# Designing a nanobody against an Elstera cupin protein

The target is an (S)-ureidoglycine aminohydrolase cupin domain-containing protein from Elstera, possibly just one domain of it. The site spans β-strands and adjoining loops, mixing hydrophobic and charged side chains.

Target sequence: MSLPFLLDYRARGEESAPANPLRGSPITRVANQYVGANGHFFCGIWESTPGAWEVNYTEEEMCVLLAGKVRLIHRNGETREFKAGDAFIIPAGFVGVWETVETVRKLYAVAEA

Starting nanobody: QVQLVESGGGSVQAGGSLRLSCAASGSIYSIYMFGWFRQAPGKEREGVAALRVEYRVRYYADSVKGRFTVSLDNAKNTVYLQMNSLKPEDTALYYCAATEKKGPINLPADFYDYWGQGTQVTVSA

Computed backbone of the complex, before any changes:
Amino acid sequence: MSLPFLLDYRARGEESAPANPLRGSPITRVANQYVGANGHFFCGIWESTPGAWEVNYTEEEMCVLLAGKVRLIHRNGETREFKAGDAFIIPAGFVGVWETVETVRKLYAVAEA
Amino acid sequence: QVQLVESGGGSVQAGGSLRLSCAASGSIYSIYMFGWFRQAPGKEREGVAALRVEYRVRYYADSVKGRFTVSLDNAKNTVYLQMNSLKPEDTALYYCAATEKKGPINLPADFYDYWGQGTQVTVSA
């Protein structure tokens, strides 16, 4: 479709969980709502309950937190925290830990090469 | 290494439904994308559906859109292909495939690293 359309911020989506969490027993949900023509761009709504797990980003991701609090811990130990209302980038090459500190809802957009 | 085992194939009349399963085992945590492919006699293998594991991003060939649904059950490490409103043209050997390579979701068969043995689907008029 070539017309603009509204994303549904309240979509719940499909439940899952990280395979080997470092902390907690997080439950995630995802509703991907758009995929660009060649699959290089996609976006939607994602949720997570508290917990932490390893991540390795080879793509660029823009995140807007609609609710909750997150901590991103780089493998070198440096830490960034973000909360509801924040928008941030997880750049390609980030390796570390995603920690959901307070139950998160986020709008995401991902670009892949 | 990853092993993929398909099941759920069979014979059905046109208009019917089948659900294919693909059980994944081995080093499955490195998989970025699962794909379903099919090959009818005398034809080249074609992509049917794909699912990018992160964010559950889905792709479908035009010939199956609205009729087929791909899904993943993380707890069972199993990918499903729900096939509804089947047509005789859907008759083929169906393969589950997986790749560790990042790329567009509609990657051709050559980009997939791991393949199952295939399961036959036959749709009679």

Every structure and outcome here is computed, and none has been measured at the bench. Each design mutates the reference, the best nanobody so far, and is compared with it. Numbering runs sequentially along each chain, without an antibody scheme.

## 1. Positions 29, 106 and 108

Problem: What do Tyr29Leu in CDR1 and Asn106Thr and Pro108Glu in CDR3 do to the starting nanobody?

Solution: The combination is computed to be favorable and becomes the reference. Leu29 rests against target Ala19 as tyrosine did, while neither Thr106 nor Glu108 holds a contact. The gains appear elsewhere: binder Arg52 and Arg56 form salt bridges to target Glu59 and Glu14, respectively, and binder Tyr59 hydrogen-bonds to the backbone of target Ala37. The benefit may be indirect, and no single mutation can claim it.

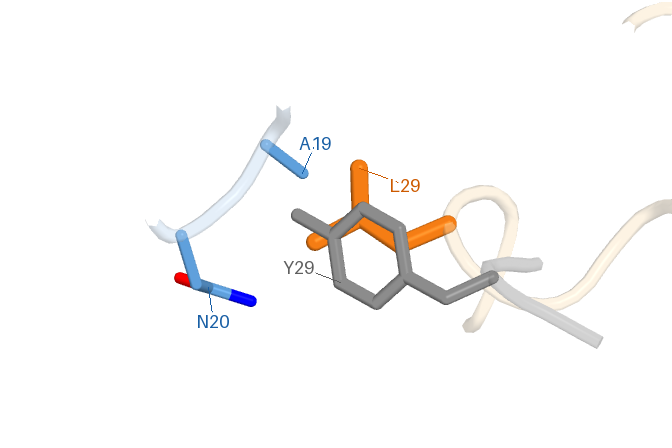
Tyr29Leu beside target Ala19 and Asn20, with the old side chain gray, the new one orange and target residues blue. The close-ups each come from a single predicted structure, whose polar contacts are dashed; some don't hold up in repeat predictions, and the text doesn't count them.

## 2. Positions 52, 56 and 104

Problem: How does the reference respond to Arg52Ala and Arg56Tyr in CDR2, with Pro104Leu in CDR3?

Solution: The predicted effect is strongly negative, and the binder can no longer be placed reliably. In the reference, Arg52 pairs with target Glu59 and Glu112, Arg56 pairs with target Glu14, and Pro104 lies against target His40 and Glu112. Removing two positive charges from this acidic surface is a plausible cause.

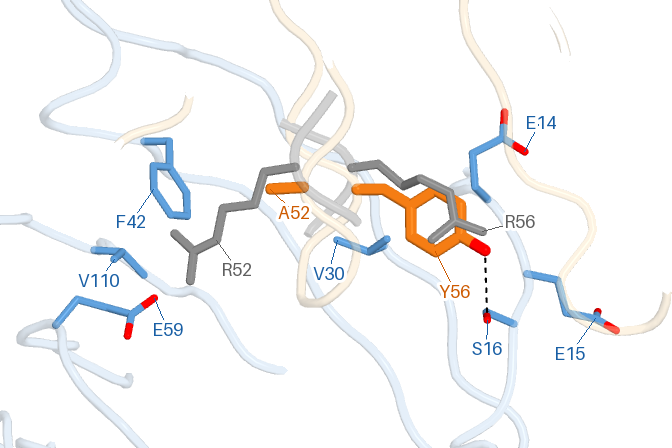
Arg56Tyr and Arg52Ala with target residues including Glu14, Phe42 and Glu59.

## 3. Positions 29 and 55

Problem: What follows from Leu29Ser with the CDR2 mutation Tyr55Arg?

Solution: This pair is computed to be unfavorable. Ser29 lets go of target Ala19. Tyr55 nestles among target Val30, Phe42, Trp46, Glu61, Tyr108 and Val110, hydrogen-bonding to Glu61 and Lys106. Arginine forms a salt bridge with that glutamate, but loses target Trp46 and Val110 and brings positive charge near target Lys106, probably a poor trade.

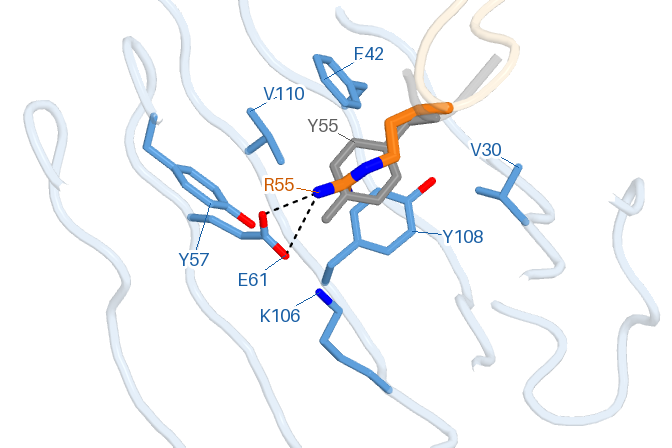
Tyr55Arg among target Phe42, Glu61, Lys106 and their neighbors.

## 4. Positions 59 and 104

Problem: Where does Tyr59Met in CDR2, combined with Pro104Glu, lead?

Solution: It is predicted to be severely damaging, leaving no dependable binding arrangement. Binder Tyr59 normally lies along target Asn38 and Gly39, and methionine has no hydroxyl to reproduce its bond to the target's Ala37 backbone. Glu104 would also put an acid near target Glu112. Either change could be responsible.

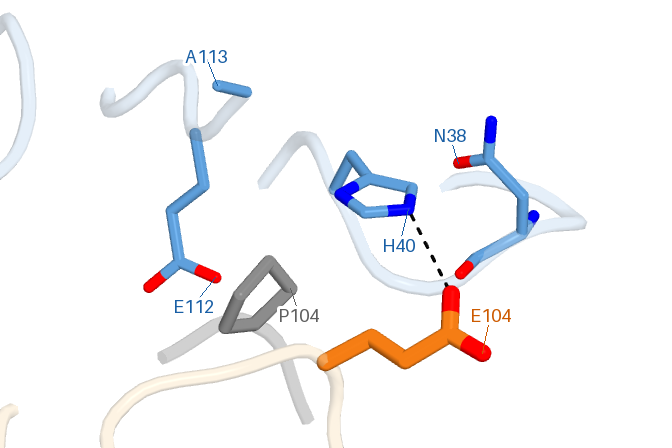
Pro104Glu near target Asn38, His40, Glu112 and Ala113.

## 5. Positions 29, 55 and 59

Problem: What happens with Leu29Ile, Tyr55Arg and Tyr59Asp together?

Solution: The design is computed to be highly unfavorable, and its position on the target is uncertain. It removes both the tyrosine in the pocket around target Phe42 and the one along the target's Ala37–Gly39 loop. Short, charged aspartate seems a poor substitute for a ring, which may explain a steeper fall than in design 3.

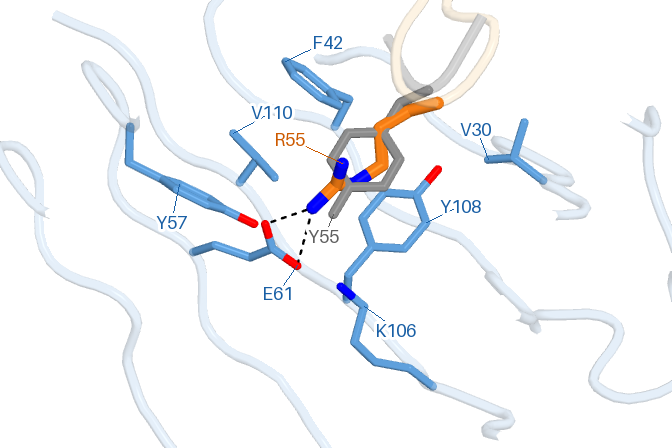
Tyr55Arg with target residues including Val30, Glu61 and Tyr108.

## 6. Positions 55 and 104

Problem: How do Tyr55His and Pro104Ile fare?

Solution: Their predicted effect is negative. The smaller His55 ring still touches target Val30, Phe42 and Tyr108, but loses Trp46, Val110 and the hydrogen bonds to Glu61 and Lys106. Ile104 adds contact with target Gly39 and a backbone hydrogen bond to target Glu112, while binder Tyr59 stops packing on the target loop. The gains apparently cannot cover the losses.

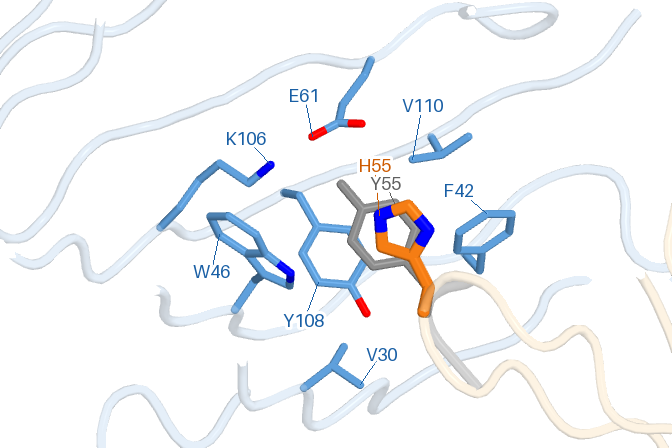
Tyr55His amid target Phe42, Trp46, Glu61 and nearby residues.

## 7. Positions 29 and 34

Problem: What comes of Leu29Tyr and Phe34Val, both in CDR1?

Solution: They are predicted to be tolerated, with essentially no change, so the reference stays. Tyrosine meets target Ala19 just as leucine does, and position 34 has no lasting contact either way. This suggests that leucine was not the key to design 1.

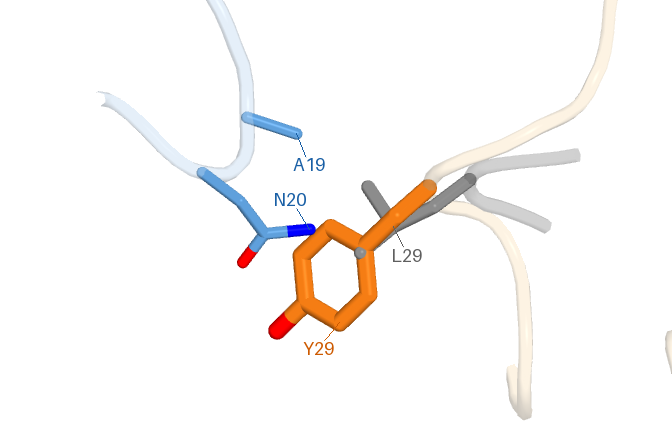
Leu29Tyr next to target Ala19 and Asn20.

## 8. Positions 55, 102 and 105

Problem: What is the result of Tyr55Phe with Lys102Ile and Ile105Gly in CDR3?

Solution: The set is predicted to be very damaging, and no convincing complex emerges. Phenylalanine lacks the hydroxyl that suits target Glu61 and Lys106. Isoleucine cannot reproduce Lys102's hydrogen bond to the backbone of target Asn56, and glycine removes the side chain covering target Gly39. Their separate costs are unknown.

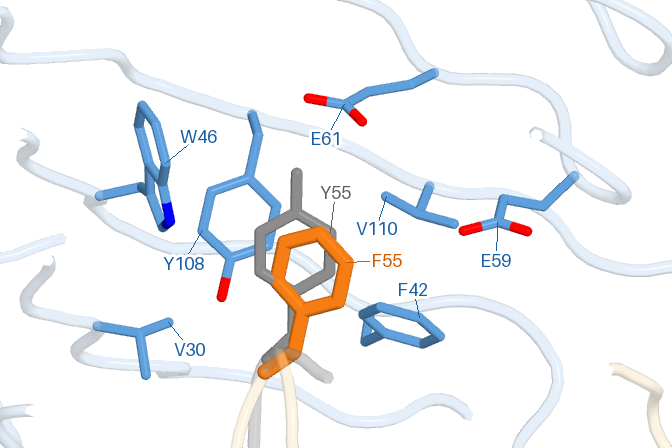
Tyr55Phe with target residues including Phe42, Trp46 and Glu61.

## 9. Positions 29, 56 and 58

Problem: How does Leu29Lys perform alongside Arg56Ala and Arg58Thr in CDR2?

Solution: The trio is computed to be unfavorable. Lys29 keeps the contact with target Ala19, but Ala56 only grazes target Val30, and Thr58 only grazes target Val35. Both arginines had formed salt bridges with target Glu14, so losing that charge pairing is the likeliest explanation.

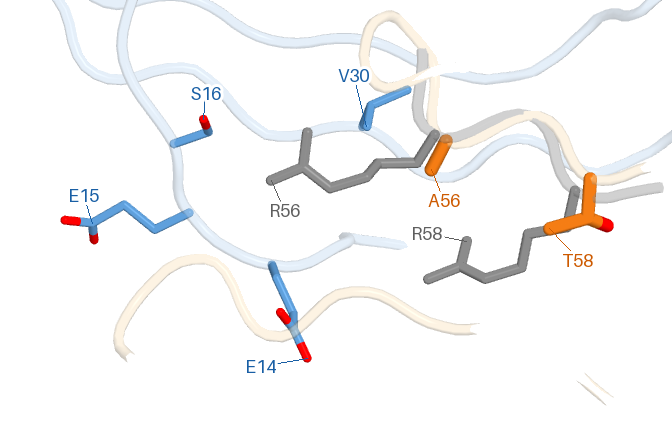
Arg56Ala and Arg58Thr near target Glu14, Glu15, Ser16 and Val30.

## 10. Positions 55 and 104

Problem: What does Tyr55His do when paired with Pro104Thr?

Solution: The predicted effect is negative. His55 again misses target Glu61 and Lys106, and Thr104 trades target Glu112 for Gly39. Binder Leu29 and Tyr59 also lose packing. The similar result in design 6 points toward histidine underfilling the pocket, although both designs also remove Pro104.

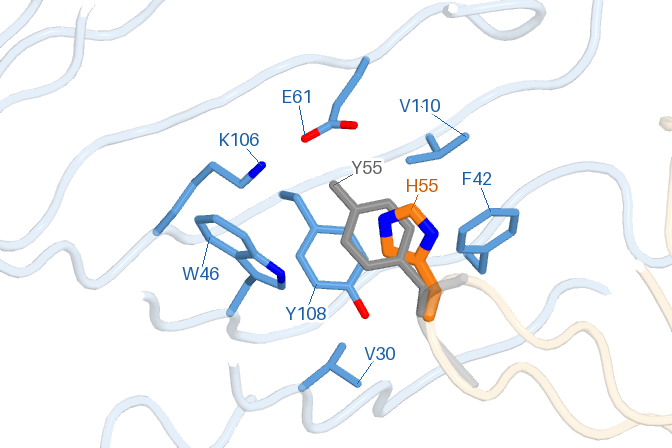
Tyr55His surrounded by target residues including Val30, Lys106 and Val110.

## 11. Positions 58 and 102

Problem: What effect do Arg58Met and Lys102Pro have?

Solution: They are computed to be strongly unfavorable. Met58 gives up the salt bridge to target Glu14 and merely brushes target Val35. Pro102 stays against target Thr58 but loses the hydrogen bond to target Asn56. The acidic site probably misses both positive charges, and proline may also constrain CDR3.

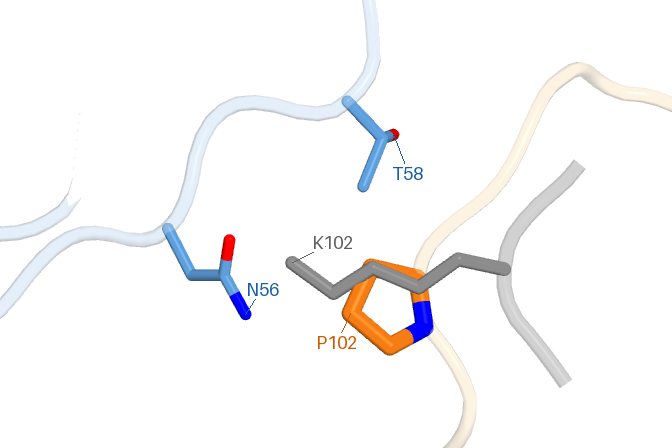
Lys102Pro beside target Asn56 and Thr58.

## 12. Positions 53 and 99

Problem: What changes with Val53Ile in CDR2 and Thr99Ile in CDR3?

Solution: The pair is predicted to be advantageous, making this the new reference. Neither position contacts the target steadily, before or after, yet binder Lys102 regains a salt bridge to target Glu59 seen in the starting design. The isoleucines might support the loops from within, but the contacts do not establish this.

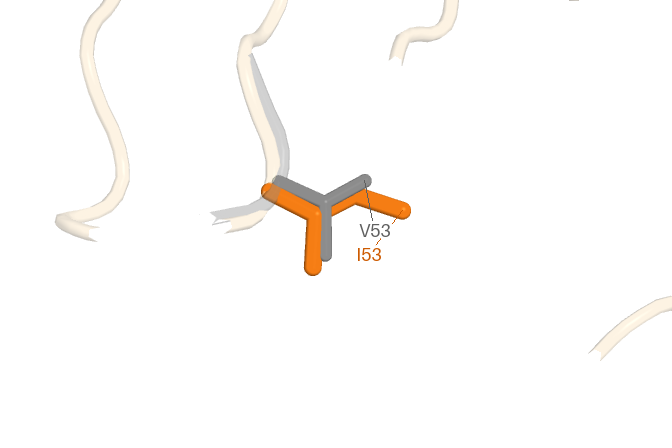
Val53Ile, with no target residue close enough to be drawn.

## 13. Positions 32, 54 and 111

Problem: How do Tyr32His in CDR1, Glu54Asp in CDR2 and Phe111Lys in CDR3 compare with the reference?

Solution: The predicted effect is about neutral, and they are not kept. His32 loses only a faint touch on target Glu112, and position 111 still makes no steady contact. Asp54, like the glutamate before it, leaves a negative charge near target Glu59.

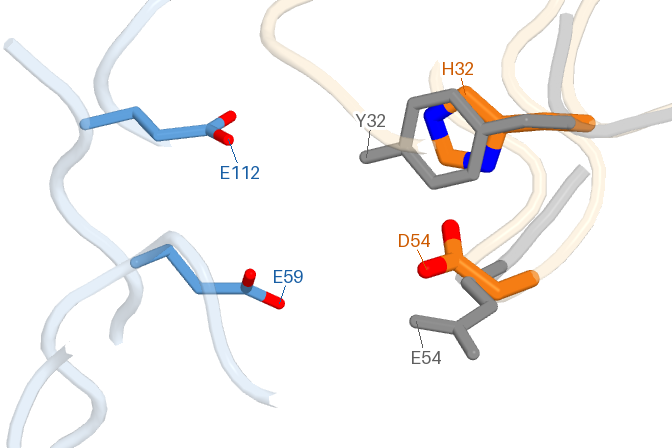
Glu54Asp and Tyr32His with target Glu59 and Glu112.

## 14. Positions 34 and 103

Problem: What does Phe34Val bring when joined by Gly103Ile in CDR3?

Solution: This design is computed to be unfavorable. Neither new side chain engages the target. Contacts appear with target Glu15, Ala17 and Asn32, but binder Arg52 loses target Glu59, and binder Tyr59 loses target Ala37 and Asn38. Since Phe34Val was tolerated in design 7, suspicion falls on replacing glycine, whose flexibility the loop may need.

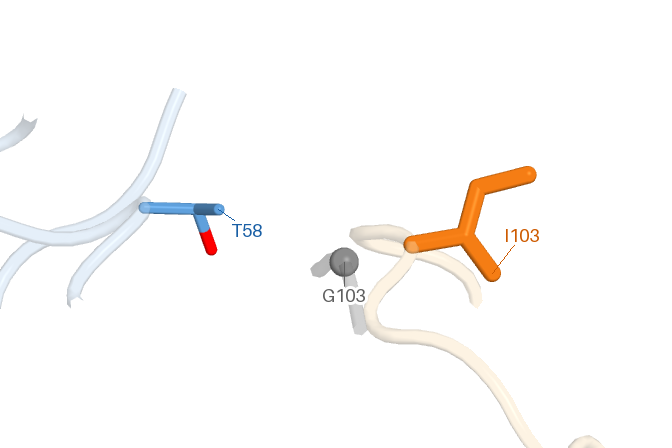
Gly103Ile near target Thr58.

## 15. Positions 29, 103 and 105

Problem: How does the binder take Leu29Phe, Gly103Thr and Ile105Val?

Solution: The predicted effect is sharply negative. Phe29 still meets target Ala19, and Thr103 skims target Glu112 as glycine did. Val105, however, loses isoleucine's packing on target Gly39 and its backbone hydrogen bonds to target His40 and Glu112. Binder Tyr59 shifts from target Ala37 and Asn38 toward Val35. Together these changes suggest a displaced CDR3.

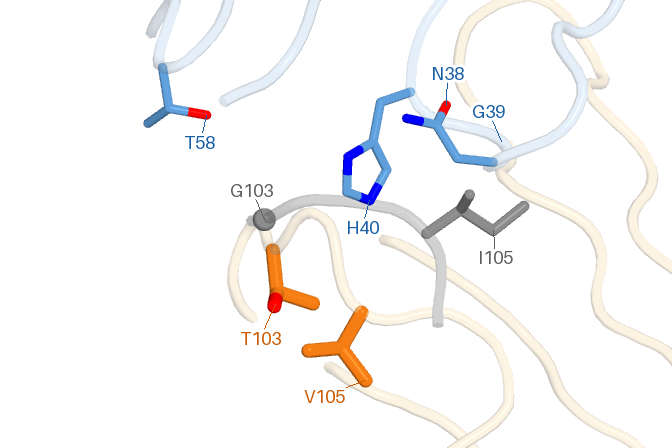
Ile105Val and Gly103Thr by target Asn38, Gly39, His40 and Thr58.

## 16. Positions 55, 56 and 104

Problem: What results from Tyr55Phe, Arg56His and Pro104Leu?

Solution: They are predicted to be highly damaging, with no reliable placement on the target. Phe55 cannot hydrogen-bond through its side chain, and the shorter, mostly neutral His56 is unlikely to preserve the salt bridge to target Glu14. Leu104 also changes the residue facing target His40, so blame cannot be assigned to one mutation.

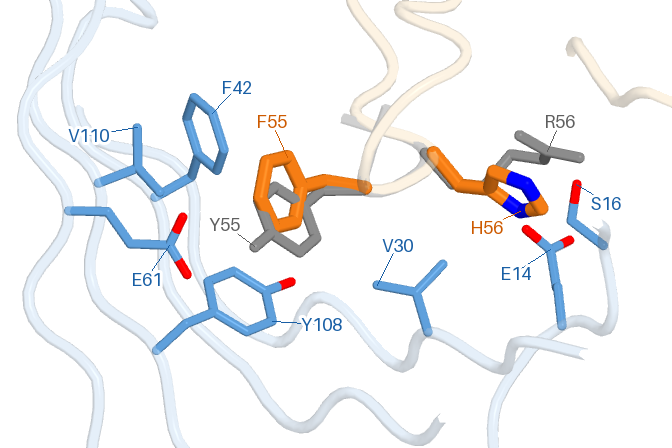
Tyr55Phe and Arg56His with target residues including Glu14, Phe42 and Glu61.

## What this target wants

Design 12 is the best overall, carrying Tyr29Leu, Val53Ile, Thr99Ile, Asn106Thr and Pro108Glu. It is predicted to be far better than the start, with moderate confidence in its interface.

Final nanobody: QVQLVESGGGSVQAGGSLRLSCAASGSILSIYMFGWFRQAPGKEREGVAALRIEYRVRYYADSVKGRFTVSLDNAKNTVYLQMNSLKPEDTALYYCAAIEKKGPITLEADFYDYWGQGTQVTVSA

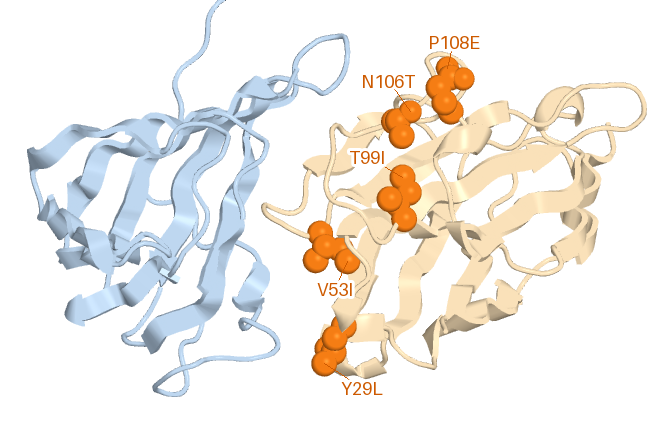
The final complex, with the target pale blue, the binder pale orange and side chains that differ from the start as orange spheres.

The predictions favor tyrosine at binder position 55, with its ring in the pocket around target Phe42 and its hydroxyl toward target Glu61 and Lys106. They also favor positive side chains: binder Arg52 for target Glu59 and Glu112, binder Arg56 and Arg58 for target Glu14, and binder Lys102 for target Glu59. Along the target's Ala37–His40 loop, they prefer binder Tyr59, Pro104 and Ile105, with flexible Gly103 alongside.

Binder position 29 appears more permissive, and both computed gains come from changes largely outside the contact surface. Although mutations were always tested in groups, the predictions argue against neutralizing the basic residues, replacing either contact tyrosine or reshaping the CDR3 tip.